Designing a minibinder for a Triparma GST N-terminal domain-containing protein

A site built from both helices and loops poses a mixed chemical problem. Its exposed aromatic and sulfur-containing side chains offer surfaces to bury, but they lie among charges, hydroxyls and backbone groups that need new partners once water is displaced. Here the site belongs to a GST N-terminal domain-containing protein from Triparma, and the binder is a 64-residue helical minibinder.

Target sequence, possibly one domain of the protein: MRITLYTHPMCPFAQKAAIALNYAFPDYTSQTVNLYSSSGPFPKSKLREVESNYGLTPKGYIPVLLHEVEGSDPVCLQESDDILDYIVSLDESLKPSNLANHNTVRRAVKALPTNTNKPDSLLTTLDGVCSTSAFLGGDSFSTTDCIALPFLQRIKETHSLEGFDRLNEYYSKVEGEEYYKKSCSSEWWWWW

Starting binder: MDEELIKKLVKEALENLEEIKGMNPRELWKWIYKDFFDYPFKSQREEYDFFVKFMERLKEELKK

In silico complex, binder last:
Amino acid sequence: MRITLYTHPMCPFAQKAAIALNYAFPDYTSQTVNLYSSSGPFPKSKLREVESNYGLTPKGYIPVLLHEVEGSDPVCLQESDDILDYIVSLDESLKPSNLANHNTVRRAVKALPTNTNKPDSLLTTLDGVCSTSAFLGGDSFSTTDCIALPFLQRIKETHSLEGFDRLNEYYSKVEGEEYYKKSCSSEWWWWW
Amino acid sequence: MDEELIKKLVKEALENLEEIKGMNPRELWKWIYKDFFDYPFKSQREEYDFFVKFMERLKEELKK
Repeated sequence: MRITLYTHPMCPFAQKAAIALNYAFPDYTSQTVNLYSSSGPFPKSKLREVESNYGLTPKGYIPVLLHEVEGSDPVCLQESDDILDYIVSLDESLKPSNLANHNTVRRAVKALPTNTNKPDSLLTTLDGVCSTSAFLGGDSFSTTDCIALPFLQRIKETHSLEGFDRLNEYYSKVEGEEYYKKSCSSEWWWWW
Repeated sequence: MDEELIKKLVKEALENLEEIKGMNPRELWKWIYKDFFDYPFKSQREEYDFFVKFMERLKEELKK
């Protein structure tokens, strides 16, 4: 089988899927899509061709996941949350064990802008969740962490986490993990 | 989308090319953030789309 993620280093929505794949299927194929120009090596129009070939509305939005299994119809998915649910169907260890915490985190992330003037509500929510479980979705790493970490990364680049002691302890634990680190940096030229 | 703000930010980036030329897009976003930290984005999608549009316009000007 082969998994391809159509992605871009700047996209926090694609990063959710990248973190999950780095954890569960680290040999997946990553294909960068040019977000800023139609003249690059993999423009949005090329992503639309992929989407069309697999029967999807050709939006040209990342992330897109393509899962090919020899002898089976391929699965091609749009939308980061649907992609995460699919990855859980392939590796149930990523399923959150605390659904209440999962839903709380998901709603808080969806409601608040990253890298803007209002991170405190999200940070307070995440800090509170960290007081009740070792990871954001329960006792072990799950898709709940995948949903929150891209945005927490971006907030931390421009805001202090001072005063959110439980969240800081959580982040200190995760920031050194390869599945997260691989999703956080990419050498790439900003002209793309 | 606030086209006037995008025009202003692109102009500022063009006027400061020496300072920003070596930055990756995340570094550039942090640098330009100083001019819109009070902007009332309603969602992370809106903020992300705004940055993508800013980058698109900046690249168009740099091709000239």

All structures and binding effects described here are computed, not measured. Each variant is made from and compared with the parent sequence, meaning the best design up to that point. Substitutions are always in the binder.

1. Q: Can you tell me whether p.Glu47Val with p.Glu56Pro improves or worsens predicted binding?

A: It worsens it. In the parent's third helix, Glu47 rests against target Thr116 and Glu56 grazes target Tyr36. The variant cannot be placed reliably on the target, so its contacts are unknown. Proline lacks the backbone NH that a helix needs, and valine is a poorer helix former than glutamate, so either may disturb this helix. The parent sequence stays.

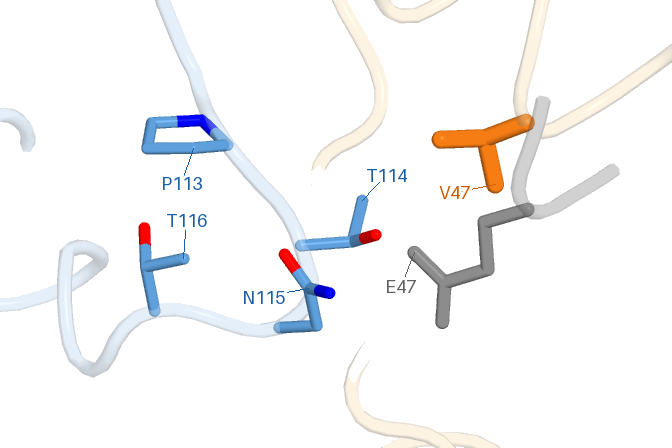
Close-up of p.Glu47Val near target Pro113, Thr114 and Thr116, with the old side chain gray, the new one orange and target residues blue. Throughout, dashed lines are the polar contacts of just the one model drawn; a bond that most other predictions lack is treated as absent in the text.

2. Q: What is the net effect on binding when the parent sequence takes p.Arg26Glu and p.Arg45Gln?

A: A predicted net loss. Binder Arg26, in the second helix, lies against target Met10 and forms a salt bridge with target Glu157, while binder Arg45, in the third, meets target Phe13. No dependable binding position emerges for the variant. Glutamate at 26 would turn an attraction into a repulsion, a plausible cause, though this variant cannot separate the substitutions. Neither is kept.

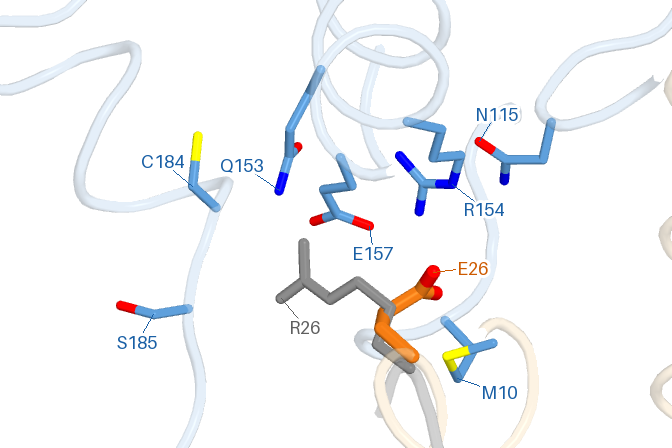
The p.Arg26Glu substitution, laid onto the parent's pose, with target Met10, Arg154 and Glu157.

3. Q: Is the p.Trp29Lys variant a stronger binder than the parent sequence?

A: No, it is predicted to be about equivalent. Neither tryptophan nor lysine makes a steady target contact at this second-helix position, which may explain why so different a side chain is tolerated. Elsewhere, hydrogen bonds from binder Tyr33 to the backbone of target Thr116 and from the backbone of binder Phe37 to target Asn117 disappear without evident cost. Trp29 stays.

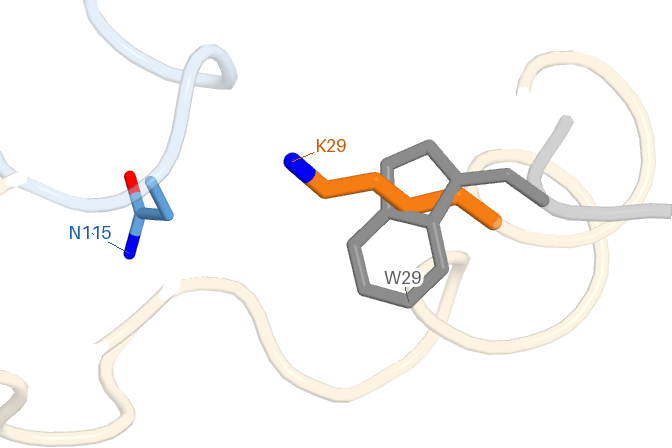
The p.Trp29Lys substitution with target Asn115.

4. Q: Is the variant with p.Gln44Asn and p.Lys59Val expected to keep, gain or lose binding?

A: It is likely to gain binding in the prediction. Both positions lie in the third helix. Binder Gln44 touches target Phe13, Val109, Leu112, Pro113 and Phe151, and the shorter asparagine retains just the Phe151 contact and a hydrogen bond to the Val109 backbone. At binder position 59, valine still meets target Tyr36, but trades lysine's hydrogen bond to the backbone of target Trp191 for packing against that residue. Binder Leu28 also reaches target Trp190, and binder Glu47 gains a hydrogen bond to target Thr114. A compact nonpolar side chain may suit the aromatic neighbors at 59, but neither substitution can be credited alone. Both enter the parent sequence.

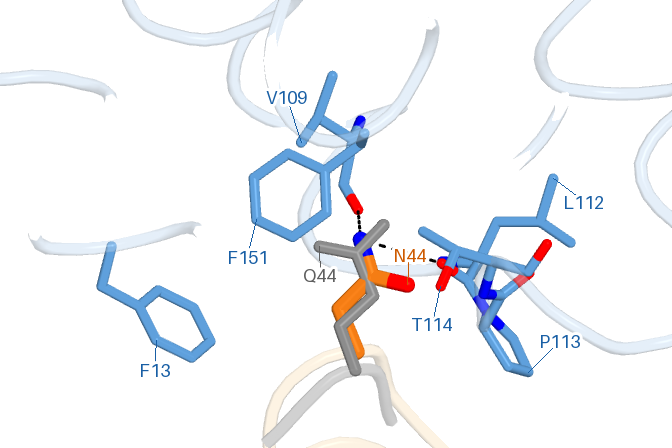
The p.Gln44Asn substitution among target Phe13, Val109, Leu112, Pro113 and Phe151.

5. Q: Does p.Asp2Lys improve or worsen binding to the target?

A: Neither; it looks neutral in the prediction. Position 2 lies in the binder's N-terminal loop and has no lasting target contact with either charge. New contacts from binder Phe36 and Phe41 to target Asn115, and from binder Asp38 to target Asn117, bring no apparent benefit. The parent sequence is unchanged.

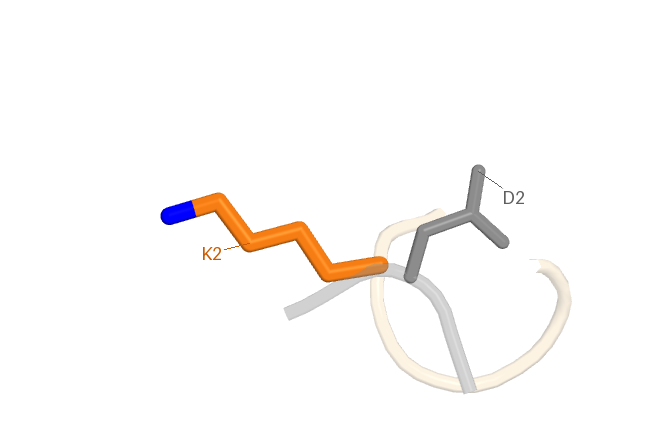
The p.Asp2Lys substitution, with no target residue near enough to draw.

6. Q: What is the net effect on binding of introducing p.Pro25Asp?

A: A computed net gain. Binder Pro25, in the loop just before the second helix, lies against target Met10 and Trp190. Aspartate keeps Met10, leaves Trp190, and now contacts and hydrogen-bonds to target Tyr36. A carboxylate is a good acceptor for a tyrosine hydroxyl, which proline's side chain cannot be, and this plausibly explains the gain. Among other shifts, binder Phe51 replaces binder Val59 against target Tyr36, and binder Tyr33 moves its packing from target Thr116 to Thr158. Asp25 is carried forward.

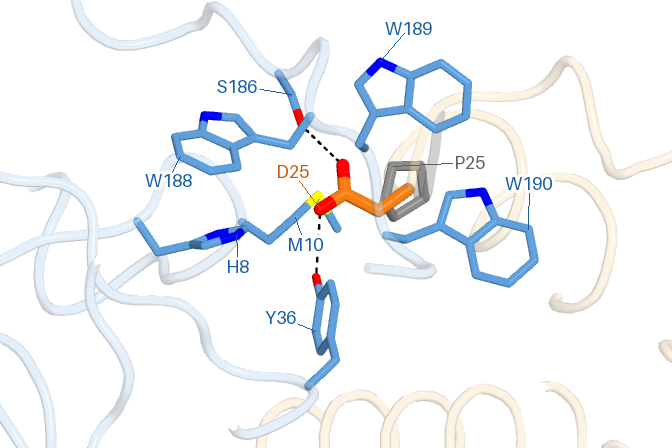
The p.Pro25Asp substitution with target Met10, Tyr36 and Trp190.

7. Q: Does the p.Arg45Gln variant bind more strongly than the parent sequence?

A: No, its modelled binding is about the same. Glutamine leans on target Phe13 as arginine does, and binder Val52 picks up target Leu35. The positive charge therefore seems dispensable here. This points toward p.Arg26Glu as the trouble in variant 2, although the parent differs. Arg45 stays.

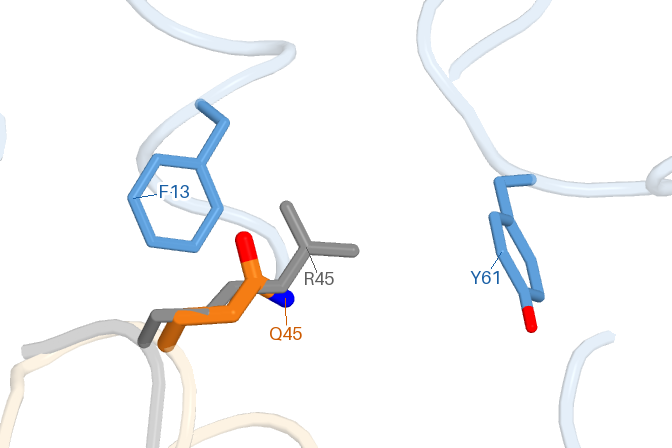
The p.Arg45Gln substitution with target Phe13 and Tyr61.

8. Q: Should we expect p.Asn24Lys with p.Asp38Gly to keep, gain or lose binding?

A: A gain is expected. Both are loop positions. Binder Asn24 only brushes target Ser186, Glu187 and Trp188, whereas the longer lysine settles against them. Binder Asp38 has no steady contact, and glycine merely skims target Asn117. Nearby, binder Ile20 gains packing with target Trp189, the backbone of binder Lys21 hydrogen-bonds to target Trp190, and binder Asp25 bonds to the backbone of target Glu187. A closer fit to the target's tryptophan-rich tail may underlie the gain, though glycine's flexibility could also contribute. Both substitutions join the parent sequence.

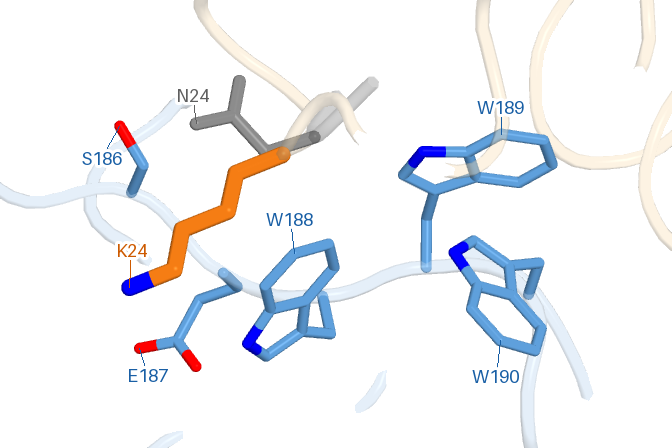
The p.Asn24Lys substitution beside target Ser186 through Trp190.

9. Q: Can you tell me whether p.Phe41Tyr with p.Glu47Tyr improves or worsens binding?

A: It is predicted to worsen it. Binder loop residue 41 stays at the fringe, with phenylalanine grazing target Pro113 and tyrosine grazing Thr114 as well. Binder Glu47 hydrogen-bonds to target Thr114, but tyrosine finds no steady partner. The bond from binder Lys63 to the backbone of target Trp192 also goes. The variant seems to give up polar contacts for little in return, and it is dropped.

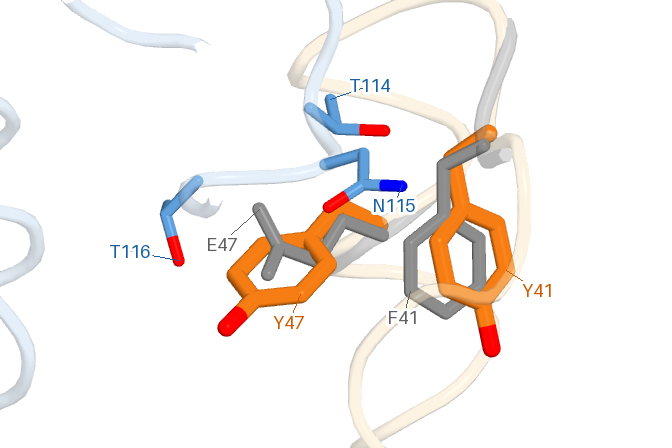
The p.Glu47Tyr and p.Phe41Tyr substitutions with target Thr114, Asn115 and Thr116.

10. Q: What is the net effect on binding of p.Pro40Ala together with p.Ser43Asp?

A: A large predicted loss. In the loop before the binder's third helix, Pro40 makes no steady target contact and Ser43 only skims target Pro113. The variant has no trustworthy bound arrangement, and the old contacts do not explain so large an effect. Proline may hold the loop in shape, or a new charge may be unwelcome at 43. The parent sequence stays.

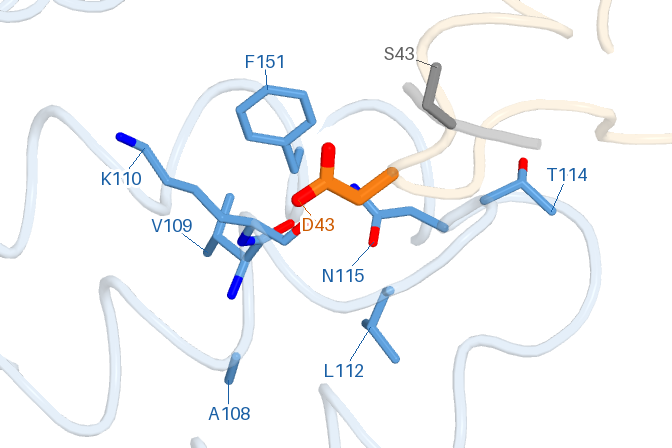
The p.Ser43Asp substitution, laid onto the parent's pose, with target Val109, Lys110, Leu112 and Thr114.

11. Q: Is the p.Asp25Tyr variant a stronger binder than the parent sequence?

A: No, it is predicted to be far weaker. Binder Asp25 nestles among target Met10, Tyr36, Glu187 and Trp189, and its side chain hydrogen-bonds to Tyr36 and the Glu187 backbone. Tyrosine keeps the packing, reaches target His8 and adds a backbone bond to target Ser186, but loses those side-chain bonds. The neighborhood shifts too: binder Leu17 and Ile20 gain contacts with the tail, while binder Lys21 and Met23 lose their backbone bonds to it. Extra aromatic surface apparently cannot replace a small, well-placed acceptor. Asp25 stays.

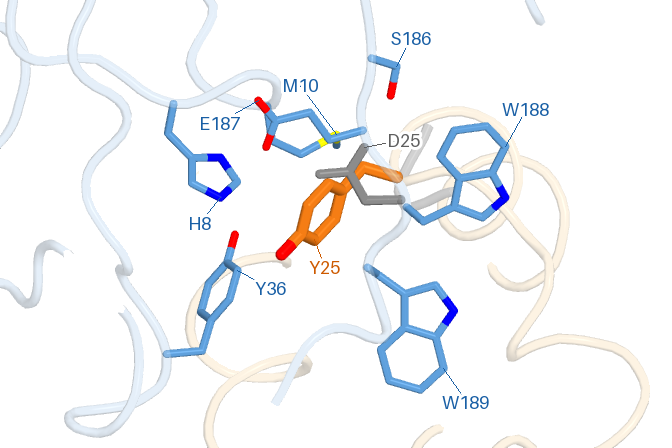
The p.Asp25Tyr substitution with target His8, Met10, Tyr36, Glu187 and Trp189.

12. Q: Is the variant with p.Asp25Pro and p.Arg26Lys expected to keep, gain or lose binding?

A: It is expected to lose a great deal. Proline at 25 touches target Met10 and Trp188 but makes none of aspartate's hydrogen bonds. Lysine at 26 preserves the salt bridge with target Glu157, yet lacks arginine's packing against target Met10 and its bonds to the backbones of target Pro9 and Cys184. Binder Ile20, Lys21 and Met23 lose tail contacts, while binder Asn44 gains target Lys110. Variant 6 already favors aspartate over proline, so lysine's share of the loss is uncertain. Neither is kept.

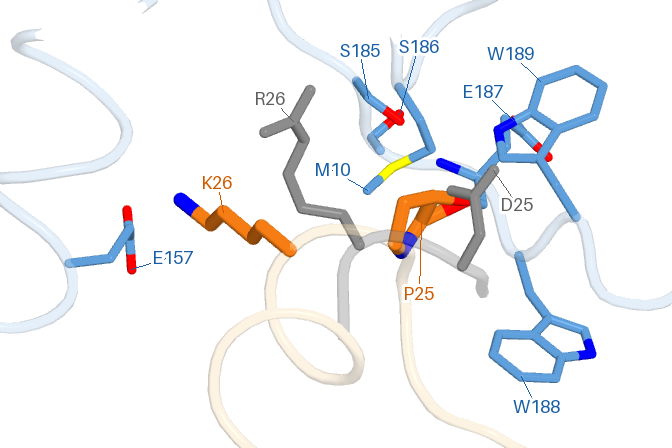
The p.Asp25Pro and p.Arg26Lys substitutions with target Met10, Glu157, Glu187 and Trp188.

13. Q: Does p.Leu28Phe with p.Glu47Arg improve or worsen binding?

A: It greatly worsens predicted binding. In the binder's second helix, phenylalanine meets target Trp189 as Leu28 does. Arginine at 47 replaces glutamate's hydrogen bond to target Thr114 with packing and a bond to its backbone, and binder Phe41 also engages that threonine. However, binder Asp25 loses its hydrogen bonds to target Tyr36 and the Glu187 backbone. Either larger side chain might nudge the binder out of position, illustrating how a substitution can disturb contacts beyond its own. The parent sequence stays.

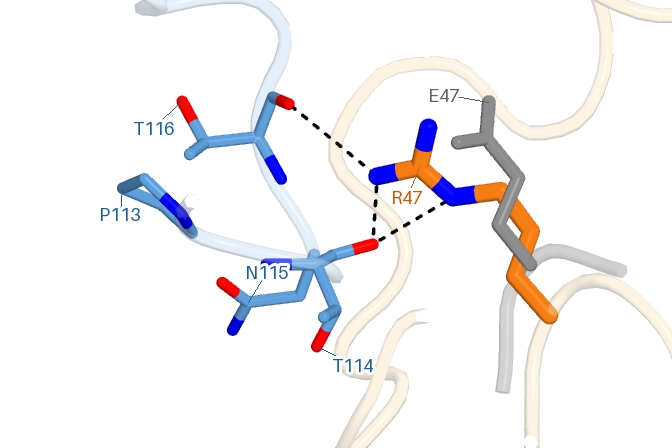
The p.Glu47Arg substitution beside target Pro113 through Thr116.

14. Q: What is the net effect on binding when the parent sequence takes p.Tyr33Val?

A: A modelled net loss. Binder Tyr33 extends from the second helix to target Thr158, whereas valine only brushes target Thr116. Contacts with the tail also slip by a residue, the backbone bond of binder Lys21 moving from target Trp190 to Trp191, and that of binder Met23 from target Trp189 to Trp190. Valine is probably too short to span the gap. Tyr33 stays.

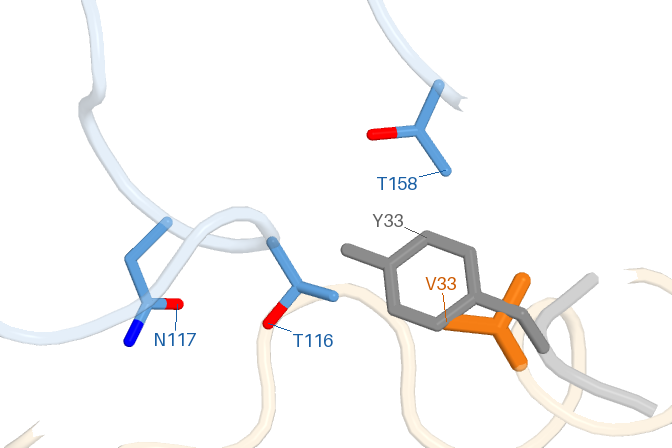
The p.Tyr33Val substitution with target Thr116, Asn117 and Thr158.

15. Q: Is the p.Arg26Gln variant a stronger binder than the parent sequence?

A: No, it is computed to be weaker. Glutamine still touches target Met10 but loses the salt bridge with target Glu157 and the bonds to the backbones of target Pro9 and Cys184. Binder Lys63 also loses its bond to target Trp192. Arginine's charged, hydrogen-donating guanidinium group seems worth more than any repulsion from nearby target Arg154. Arg26 stays.

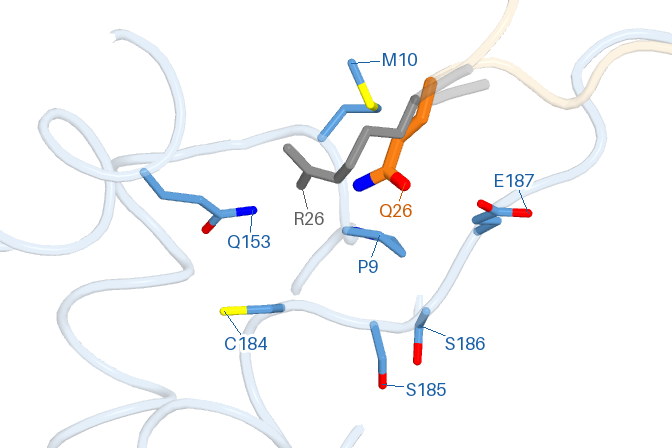
The p.Arg26Gln substitution with target Pro9, Met10, Gln153 and Cys184.

The best design overall is variant 8, which carries p.Asn24Lys, p.Pro25Asp, p.Asp38Gly, p.Gln44Asn and p.Lys59Val. It is predicted to bind far better than the starting binder, and its interface is modelled with confidence.

Final binder: MDEELIKKLVKEALENLEEIKGMKDRELWKWIYKDFFGYPFKSNREEYDFFVKFMERLVEELKK

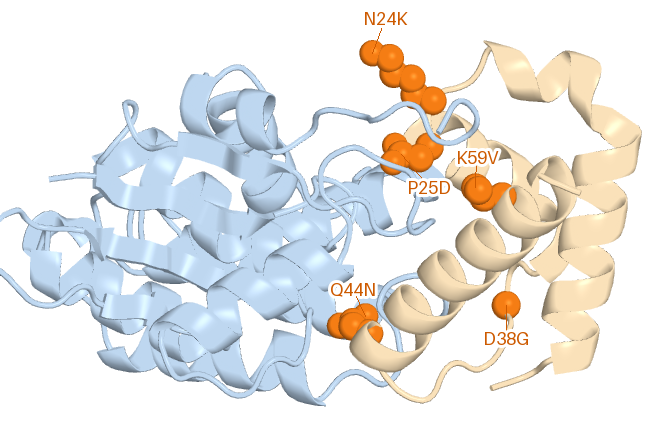
The whole final complex, with the target pale blue, the binder pale orange and side chains that differ from the start as orange spheres.

Against this target, the predictions most clearly favor a small hydrogen-bond acceptor, aspartate, at binder position 25, facing target Tyr36 and the Glu187 backbone. Beside it they favor arginine at 26, pairing with target Glu157 and nearby backbone groups, and at 33 they prefer tyrosine to valine for reaching target Thr158. Binder Lys24 with Gly38, and Asn44 with Val59, are favored as pairs.

Nonpolar contacts surround these polar ones. Binder Ile20, Leu28, Met55, Leu58, Val59 and Leu62 gather around target Trp189, binder Tyr48 covers target Cys11 through Phe13, and binder Phe51 meets target Met10 and Tyr36, though most of these positions are untested. Binder positions 2, 29 and 45 tolerate the single substitutions tried.

The predictions disfavor tyrosine or proline at binder position 25 and removal of the positive charge at 26. They also suggest caution in replacing binder Glu47, enlarging Leu28, putting proline in the third helix or altering the loop at Pro40 and Ser43, although each of these warnings rests on paired substitutions.